A histidine stands on a helix of this target, a DUF4258 domain-containing protein from unclassified Candidatus Micrarchaeota. Lysines and arginines flank it, and nearby strands offer a patch of valine and isoleucine. All structures and binding outcomes here come from computation, not experiment.

Target sequence: MSVELTNFVKILKSKERKIAYTKHAPKRAETRSMSLGIFESDIKNETPVAVVEQKCESLGERKFDVYYRQASGLYHRYVIVLNETIRLITLMRISKDLQKNLVRKR

Starting minibinder, 93 residues: QLLLFLVFFQFLLIASDFREDIKDAADPWEAKAYFDDFEDELHSTLGKALSGDISDAEREQLEAWYELAWKVNKAALEEFLKAKKEKKKEKEQ

A model of the two together, with the target as the first chain:
Amino acid sequence: MSVELTNFVKILKSKERKIAYTKHAPKRAETRSMSLGIFESDIKNETPVAVVEQKCESLGERKFDVYYRQASGLYHRYVIVLNETIRLITLMRISKDLQKNLVRKR
Amino acid sequence: QLLLFLVFFQFLLIASDFREDIKDAADPWEAKAYFDDFEDELHSTLGKALSGDISDAEREQLEAWYELAWKVNKAALEEFLKAKKEKKKEKEQ
Repeated sequence: MSVELTNFVKILKSKERKIAYTKHAPKRAETRSMSLGIFESDIKNETPVAVVEQKCESLGERKFDVYYRQASGLYHRYVIVLNETIRLITLMRISKDLQKNLVRKR
Repeated sequence: QLLLFLVFFQFLLIASDFREDIKDAADPWEAKAYFDDFEDELHSTLGKALSGDISDAEREQLEAWYELAWKVNKAALEEFLKAKKEKKKEKEQ
């Protein structure tokens, strides 16, 4: 388990946060035929298989790409900002080599 | 010819949709995240179009339209970043 994954899980467990959406995120979910309910369930009930923390200049905010397994070879990637809320920026399916995707997004 | 115009229209819709998100981003990181998402979407759309039975001339046209759409939103990202840089300079003065 990576340090980034461990840190993310620890932060989420530290306090209960409401989920917020940008204008963009529901639009992407609709056009990609993805469920915001599955995102909410993943965050609440599942452990991600990978986490990449992104650089953040804002104090009190931390930014992550998080990957949740849906099935063999199928993942959801969520781009989120953590502060007093869990803010979903965008979401997408990853159906190819996860390791390759993690490298590209660095 | 009609098929190509449908793909071109799709490129325009994708570019326009993400350009709005880039412009409304809260900070440079968010703007870059929207551009990356746009780039993935545009590339996927091109890949689907190229997988069909198309001529070399049609392929060249599709790739040109891809590059045009890409450049439009790259410019939008750069304008966002330039505006944030100028705003930062004003605060320091």

The binder's first helix presents D17, F18 and D21 around that histidine, target H24. Its second helix lays W29 across the target's strands and offers the acids E30, D37, D40 and E41 to basic side chains. Each step is compared with the incumbent, the best design so far.

## Step 1: W29S and E41Q

These second-helix changes are predicted to impair binding. Binder W29 covers target Q54, K63, V79, V81 and I89, while E41 pairs with target R32. Losing both ring and charge leaves no reliable placement, and either loss could be responsible.

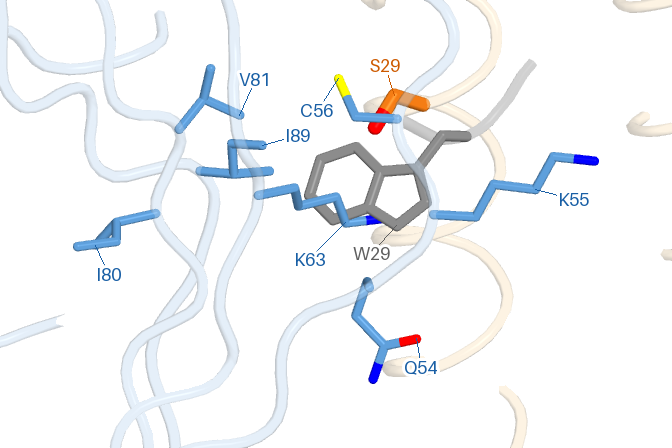
W29S near target Q54, K63, V81 and I89, with the old side chain gray, the new one orange and target residues blue. The close-ups each come from a single predicted structure, whose polar contacts are dashed; the text goes by what most predictions agree on, which may be fewer bonds.

## Step 2: W29L and E30H

This variant comes out behind in the prediction. Leucine is hydrophobic but smaller than tryptophan, reaching only target C56 and V81. Histidine gives up binder E30's salt bridge to target R87, merely grazing that area, and the binder shifts.

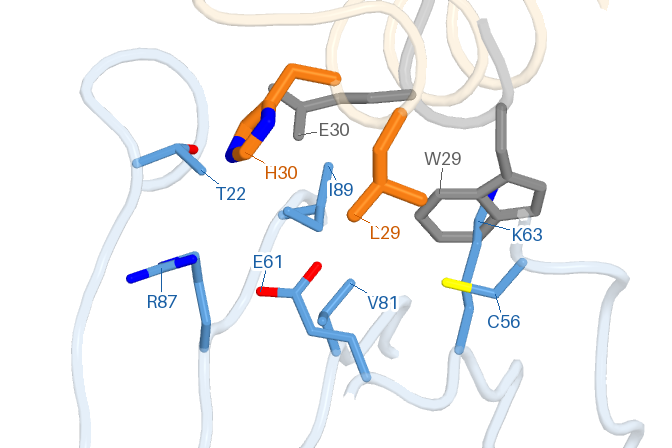
W29L and E30H near target C56, V81, R87 and I89.

## Step 3: I14S and S51K

The pair is predicted to bind more tightly and becomes the incumbent. Neither binder position, 14 in the first helix or 51 in the second, touches the target steadily before or after, so contacts do not explain the gain.

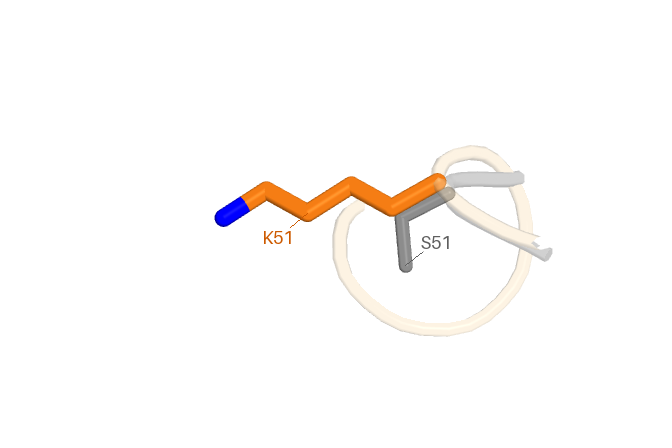
S51K, with no target residue close enough to draw.

## Step 4: A33F and Y34F

Predicted affinity is much lower. In the second helix, A33 just brushes target I89, while Y34 rests against H24 and I89. The variant finds no dependable position; the added ring may crowd the interface, or the lost hydroxyl may matter.

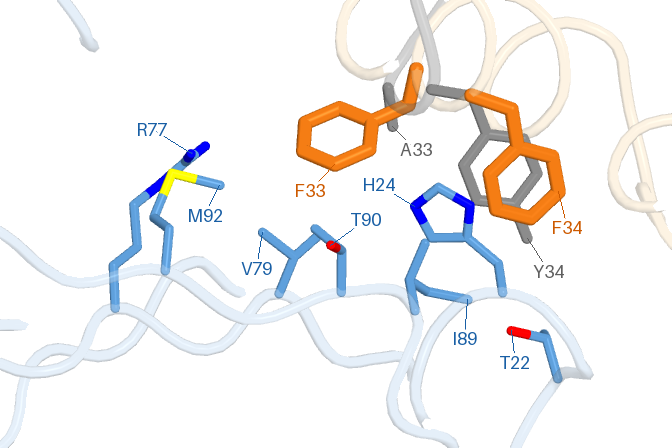
A33F and Y34F near target H24, V79 and I89.

## Step 5: E20D and E30R

The result is a large predicted loss. Binder E20, in the first helix, hardly reaches target K27, whereas E30 pairs with R87. Charge reversal there is the likelier culprit, though the complex is too uncertain to show it.

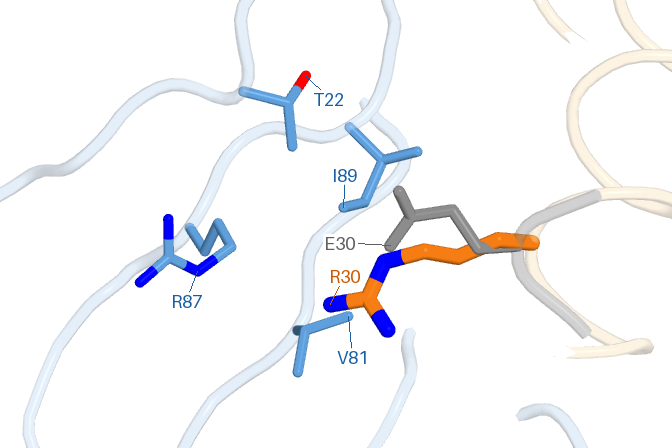
E30R near target V81, R87 and I89.

## Step 6: D21E and E30T

This design is predicted to bind far more weakly. The longer acid at 21 keeps its hydrogen bond to target H24 but loses the salt bridges to K27 and R28. Neutral threonine cannot replace E30's pairing with target R87. Even a change that conserves charge can disturb the geometry of ion pairs.

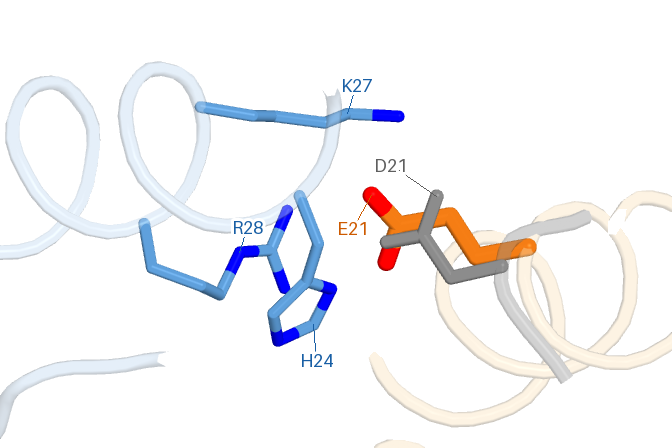
D21E near target H24, K27 and R28.

## Step 7: D17R and Y34L

Together these come out far behind in the prediction. Binder D17 pairs with target K27 and R28; arginine instead brings positive charge beside R28, probably repelling it. Leucine at 34 keeps target H24 but loses I89, and the binder moves.

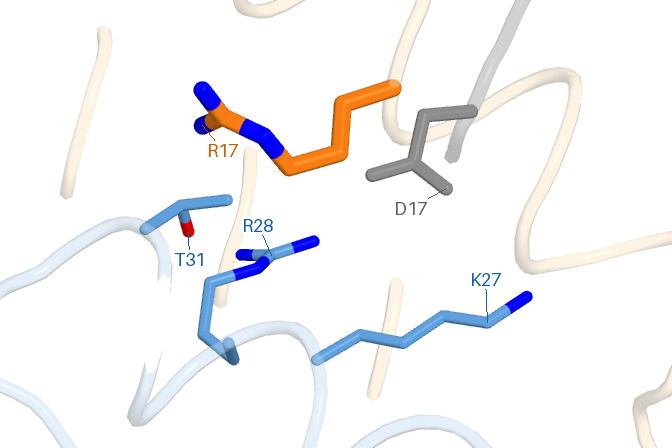
D17R near target K27, R28 and T31.

## Step 8: F18M and D37E

The changes are predicted to impair binding greatly. Binder F18 leans on target H24 and R28. D37 hydrogen-bonds to target H24 and T90 and pairs with R32, a network that may require a short acid. No trustworthy arrangement emerges to test that idea.

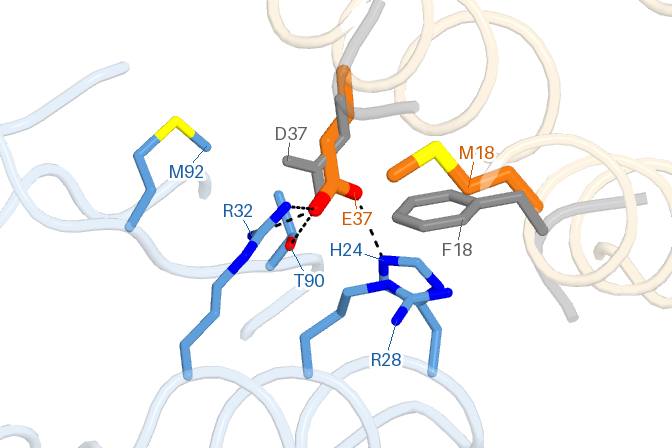
F18M and D37E near target H24, R28, R32 and T90.

## Step 9: E30Q and D40G

Predicted affinity is far lower. The second helix gives up the acids that pair with target R87 and with R104 and K105, and its placement becomes unclear. Glycine also tends to destabilize helices.

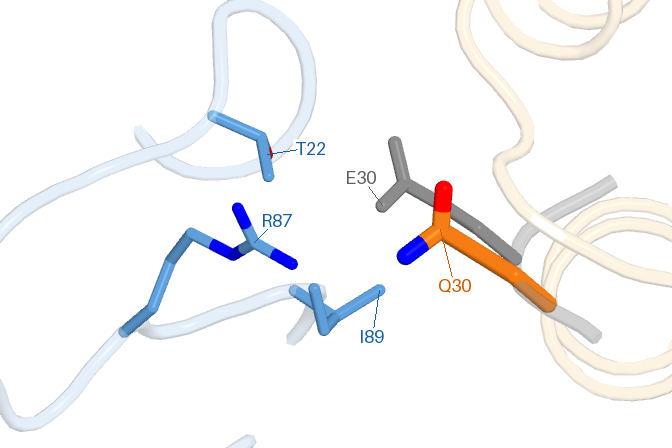
E30Q near target T22, R87 and I89.

## Step 10: D21N and Y34H

A large predicted loss follows. Asparagine removes the charge facing target K27 and R28, while histidine offers H24 and I89 a smaller, more polar ring. Without a convincing modelled complex, the cause stays open.

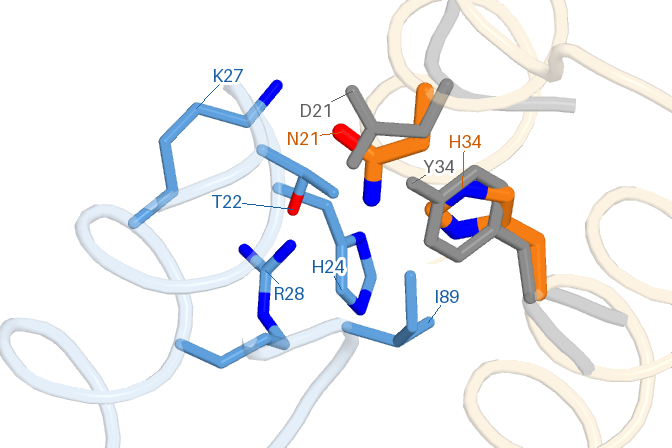
D21N and Y34H laid onto the earlier design's pose, near target H24, K27, R28 and I89.

## Step 11: A33R and E41L

This variant is predicted to bind more weakly. Binder R33 pairs with target D65 and touches V79, but sits near the like charge of R77. Leucine forfeits E41's bridge to target R32, and binder D21 loses bonds too. The new ion pair apparently cannot cover these costs.

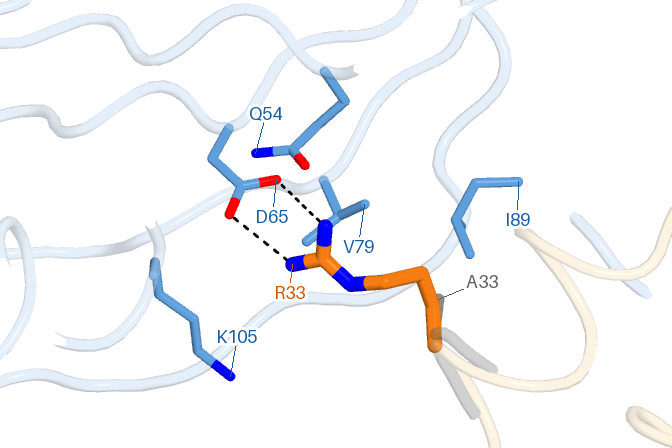
A33R near target D65, V79 and I89.

## Step 12: D21N and D37W

The pair falls far behind in the prediction. Both acids near target H24 disappear, and the binder has no clear seat. Tryptophan is probably a poor fit for D37's polar niche beside target R32 and T90.

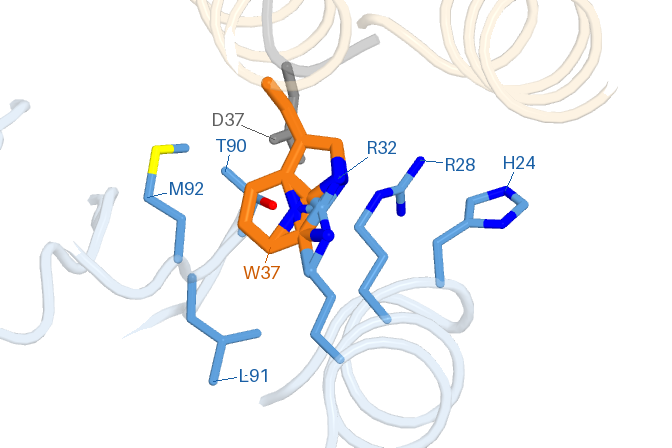
D37W near target H24, R28, R32 and T90.

## Step 13: D21A and W29S

Predicted affinity is much lower. Alanine touches target H24 without the aspartate's polar bonds. Serine trades W29's broad coverage for a backbone hydrogen bond to target K63, and the binder shifts. Every replacement of W29 has accompanied a loss, suggesting that its large ring matters.

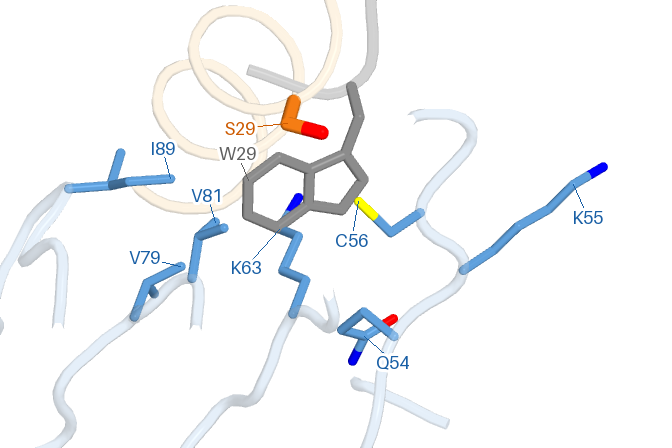
W29S near target K63, V79, V81 and I89.

## Step 14: D37Y and E41N

These changes bring a large predicted loss. They remove both acids that pair with target R32 from successive turns of the second helix, which may explain why the binding geometry is left unresolved.

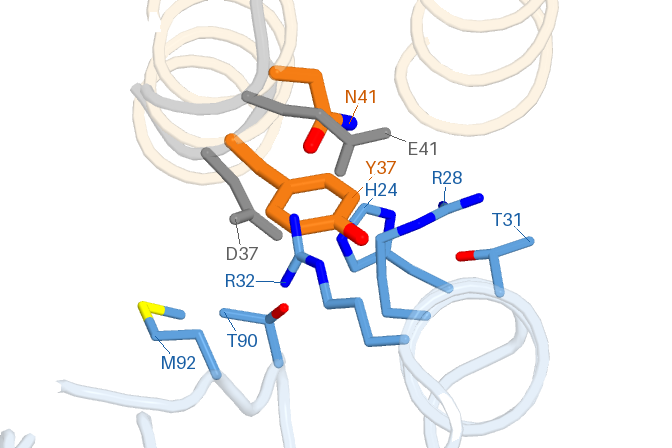
D37Y and E41N laid onto the earlier design's pose, near target R28, R32 and T90.

## Step 15: D27Y and E30K

The design is predicted to bind far more weakly. Binder D27, in the loop between the first two helices, pairs with target K63 despite lying near acidic E61. Tyrosine removes that pairing, while lysine would face positive target R87. No credible placement remains.

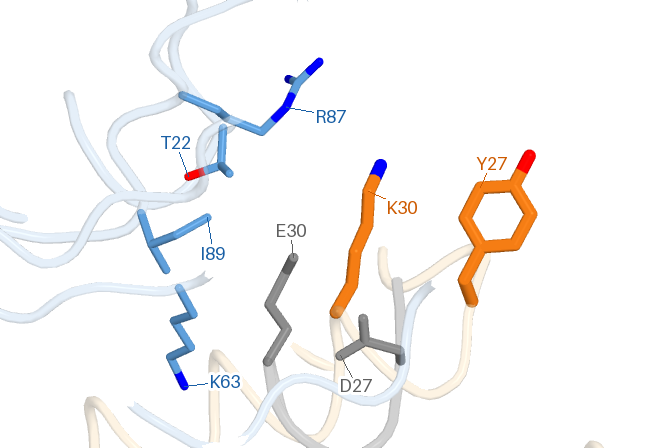
D27Y and E30K near target K63, R87 and I89.

## Step 16: D21P and D24E

The variant comes out behind in the prediction. Proline retains only nonpolar contact with target H24 and may strain the first helix. Lengthening binder D24, in the same helix, breaks its salt bridge to target K23.

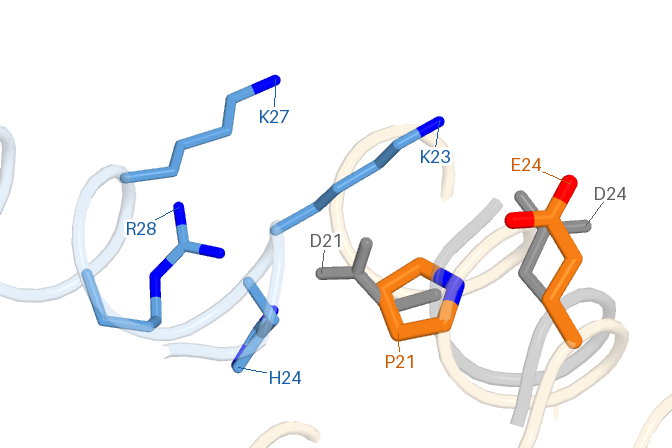
D21P and D24E near target K23, H24, K27 and R28.

## Step 17: D40I and S44Q

These second-helix changes are predicted to improve binding and join the incumbent. Isoleucine exchanges salt bridges to target R104 and K105 for contact with R77 and M92. Where serine made no steady contact, glutamine hydrogen-bonds to the backbone of target R93 and lies against I94 and L98.

The binder shifts: F18 leaves target H24 and R28, while binder D24 gains a hydrogen bond to H24. Covering more nonpolar surface plausibly outweighs the lost contacts, although neither change is tested alone.

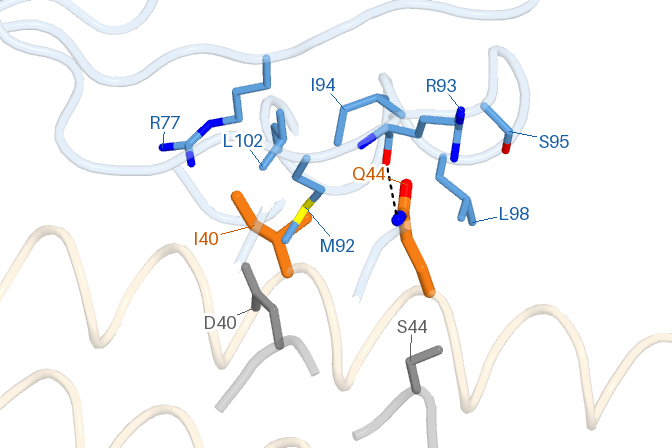
D40I and S44Q near target R77, M92, R93, I94 and L98.

## Step 18: D17N and E30R

The outcome is a large predicted loss. Asparagine keeps D17's backbone hydrogen bond with target R28 but not its salt bridge. Arginine at 30 abandons target R87 and I89 and approaches positive K63. The binder moves, and W29 also loses I89, consistent with a need for the acid at 30.

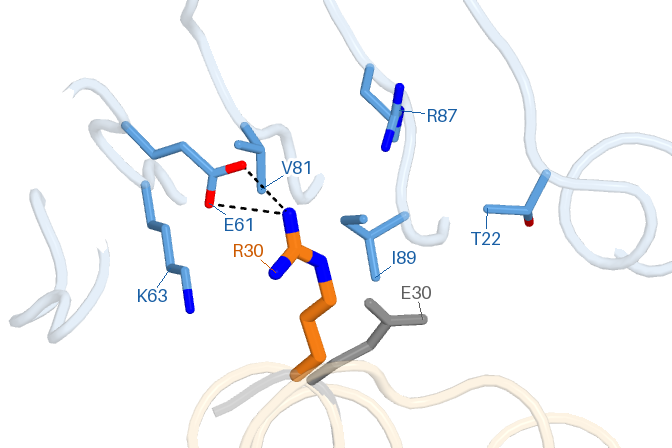
E30R near target K63, R87 and I89.

## Step 19: D21A and G47M

Predicted affinity is higher, and both changes are kept. Alanine gives up D21's remaining salt bridge, to target R28, and nestles against H24, while binder D37 picks up R28. Methionine makes no steady target contact but may stabilize the second helix relative to glycine. D21A also appears in step 13's loss, so its effect may depend on the partner change or the shifted binder.

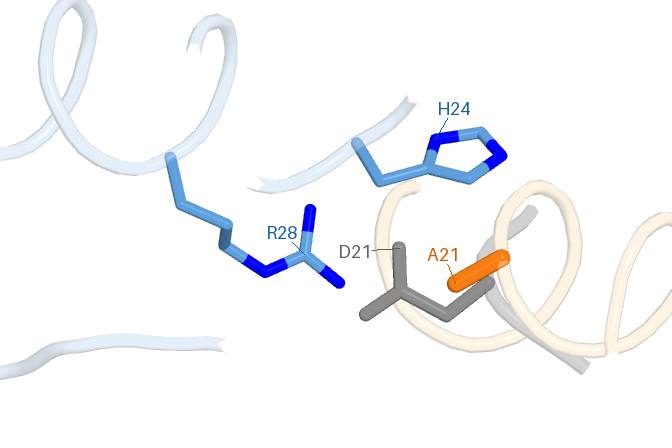
D21A near target H24 and R28.

## What the predictions favor

The best design carries I14S, D21A, D40I, S44Q, G47M and S51K. It is predicted to bind far more tightly than the start, with a confidently modelled interface.

Final sequence: QLLLFLVFFQFLLSASDFREAIKDAADPWEAKAYFDDFEIELHQTLMKALKGDISDAEREQLEAWYELAWKVNKAALEEFLKAKKEKKKEKEQ

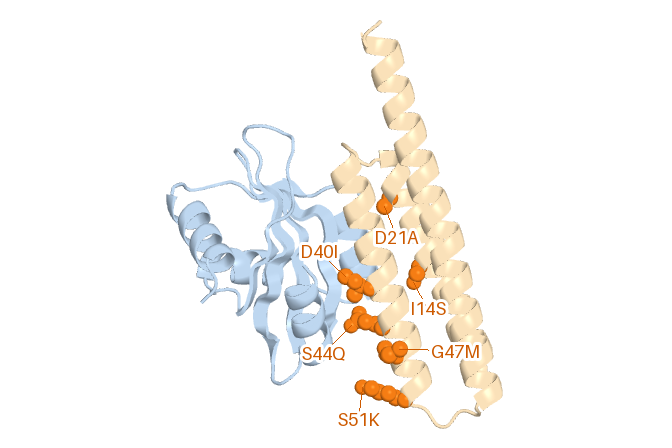
The final complex, with the target pale blue, the binder pale orange and side chains that differ from the start as orange spheres.

Because changes come in pairs, preferences at single positions are inferences. The predictions favor a large aromatic at binder 29 over target V79, V81 and I89, with tyrosine at 34 beside I89. They favor acids facing the target's bases: binder D24 at K23, D27 at K63, E30 at R87, D37 at R28 and R32, and E41 at R32. Aspartate at 17 also fares better than the replacements tried.

Further along, they favor a hydrophobic side chain at binder 40 against target R77, M92 and L102, and glutamine at 44 reaching the R93 backbone. Position 21 can be small and nonpolar beside target H24 in the final arrangement.

They argue against shrinking binder W29, neutralizing or reversing E30, enlarging A33 or D37, removing the acids around target R32, and placing positive charge at 17.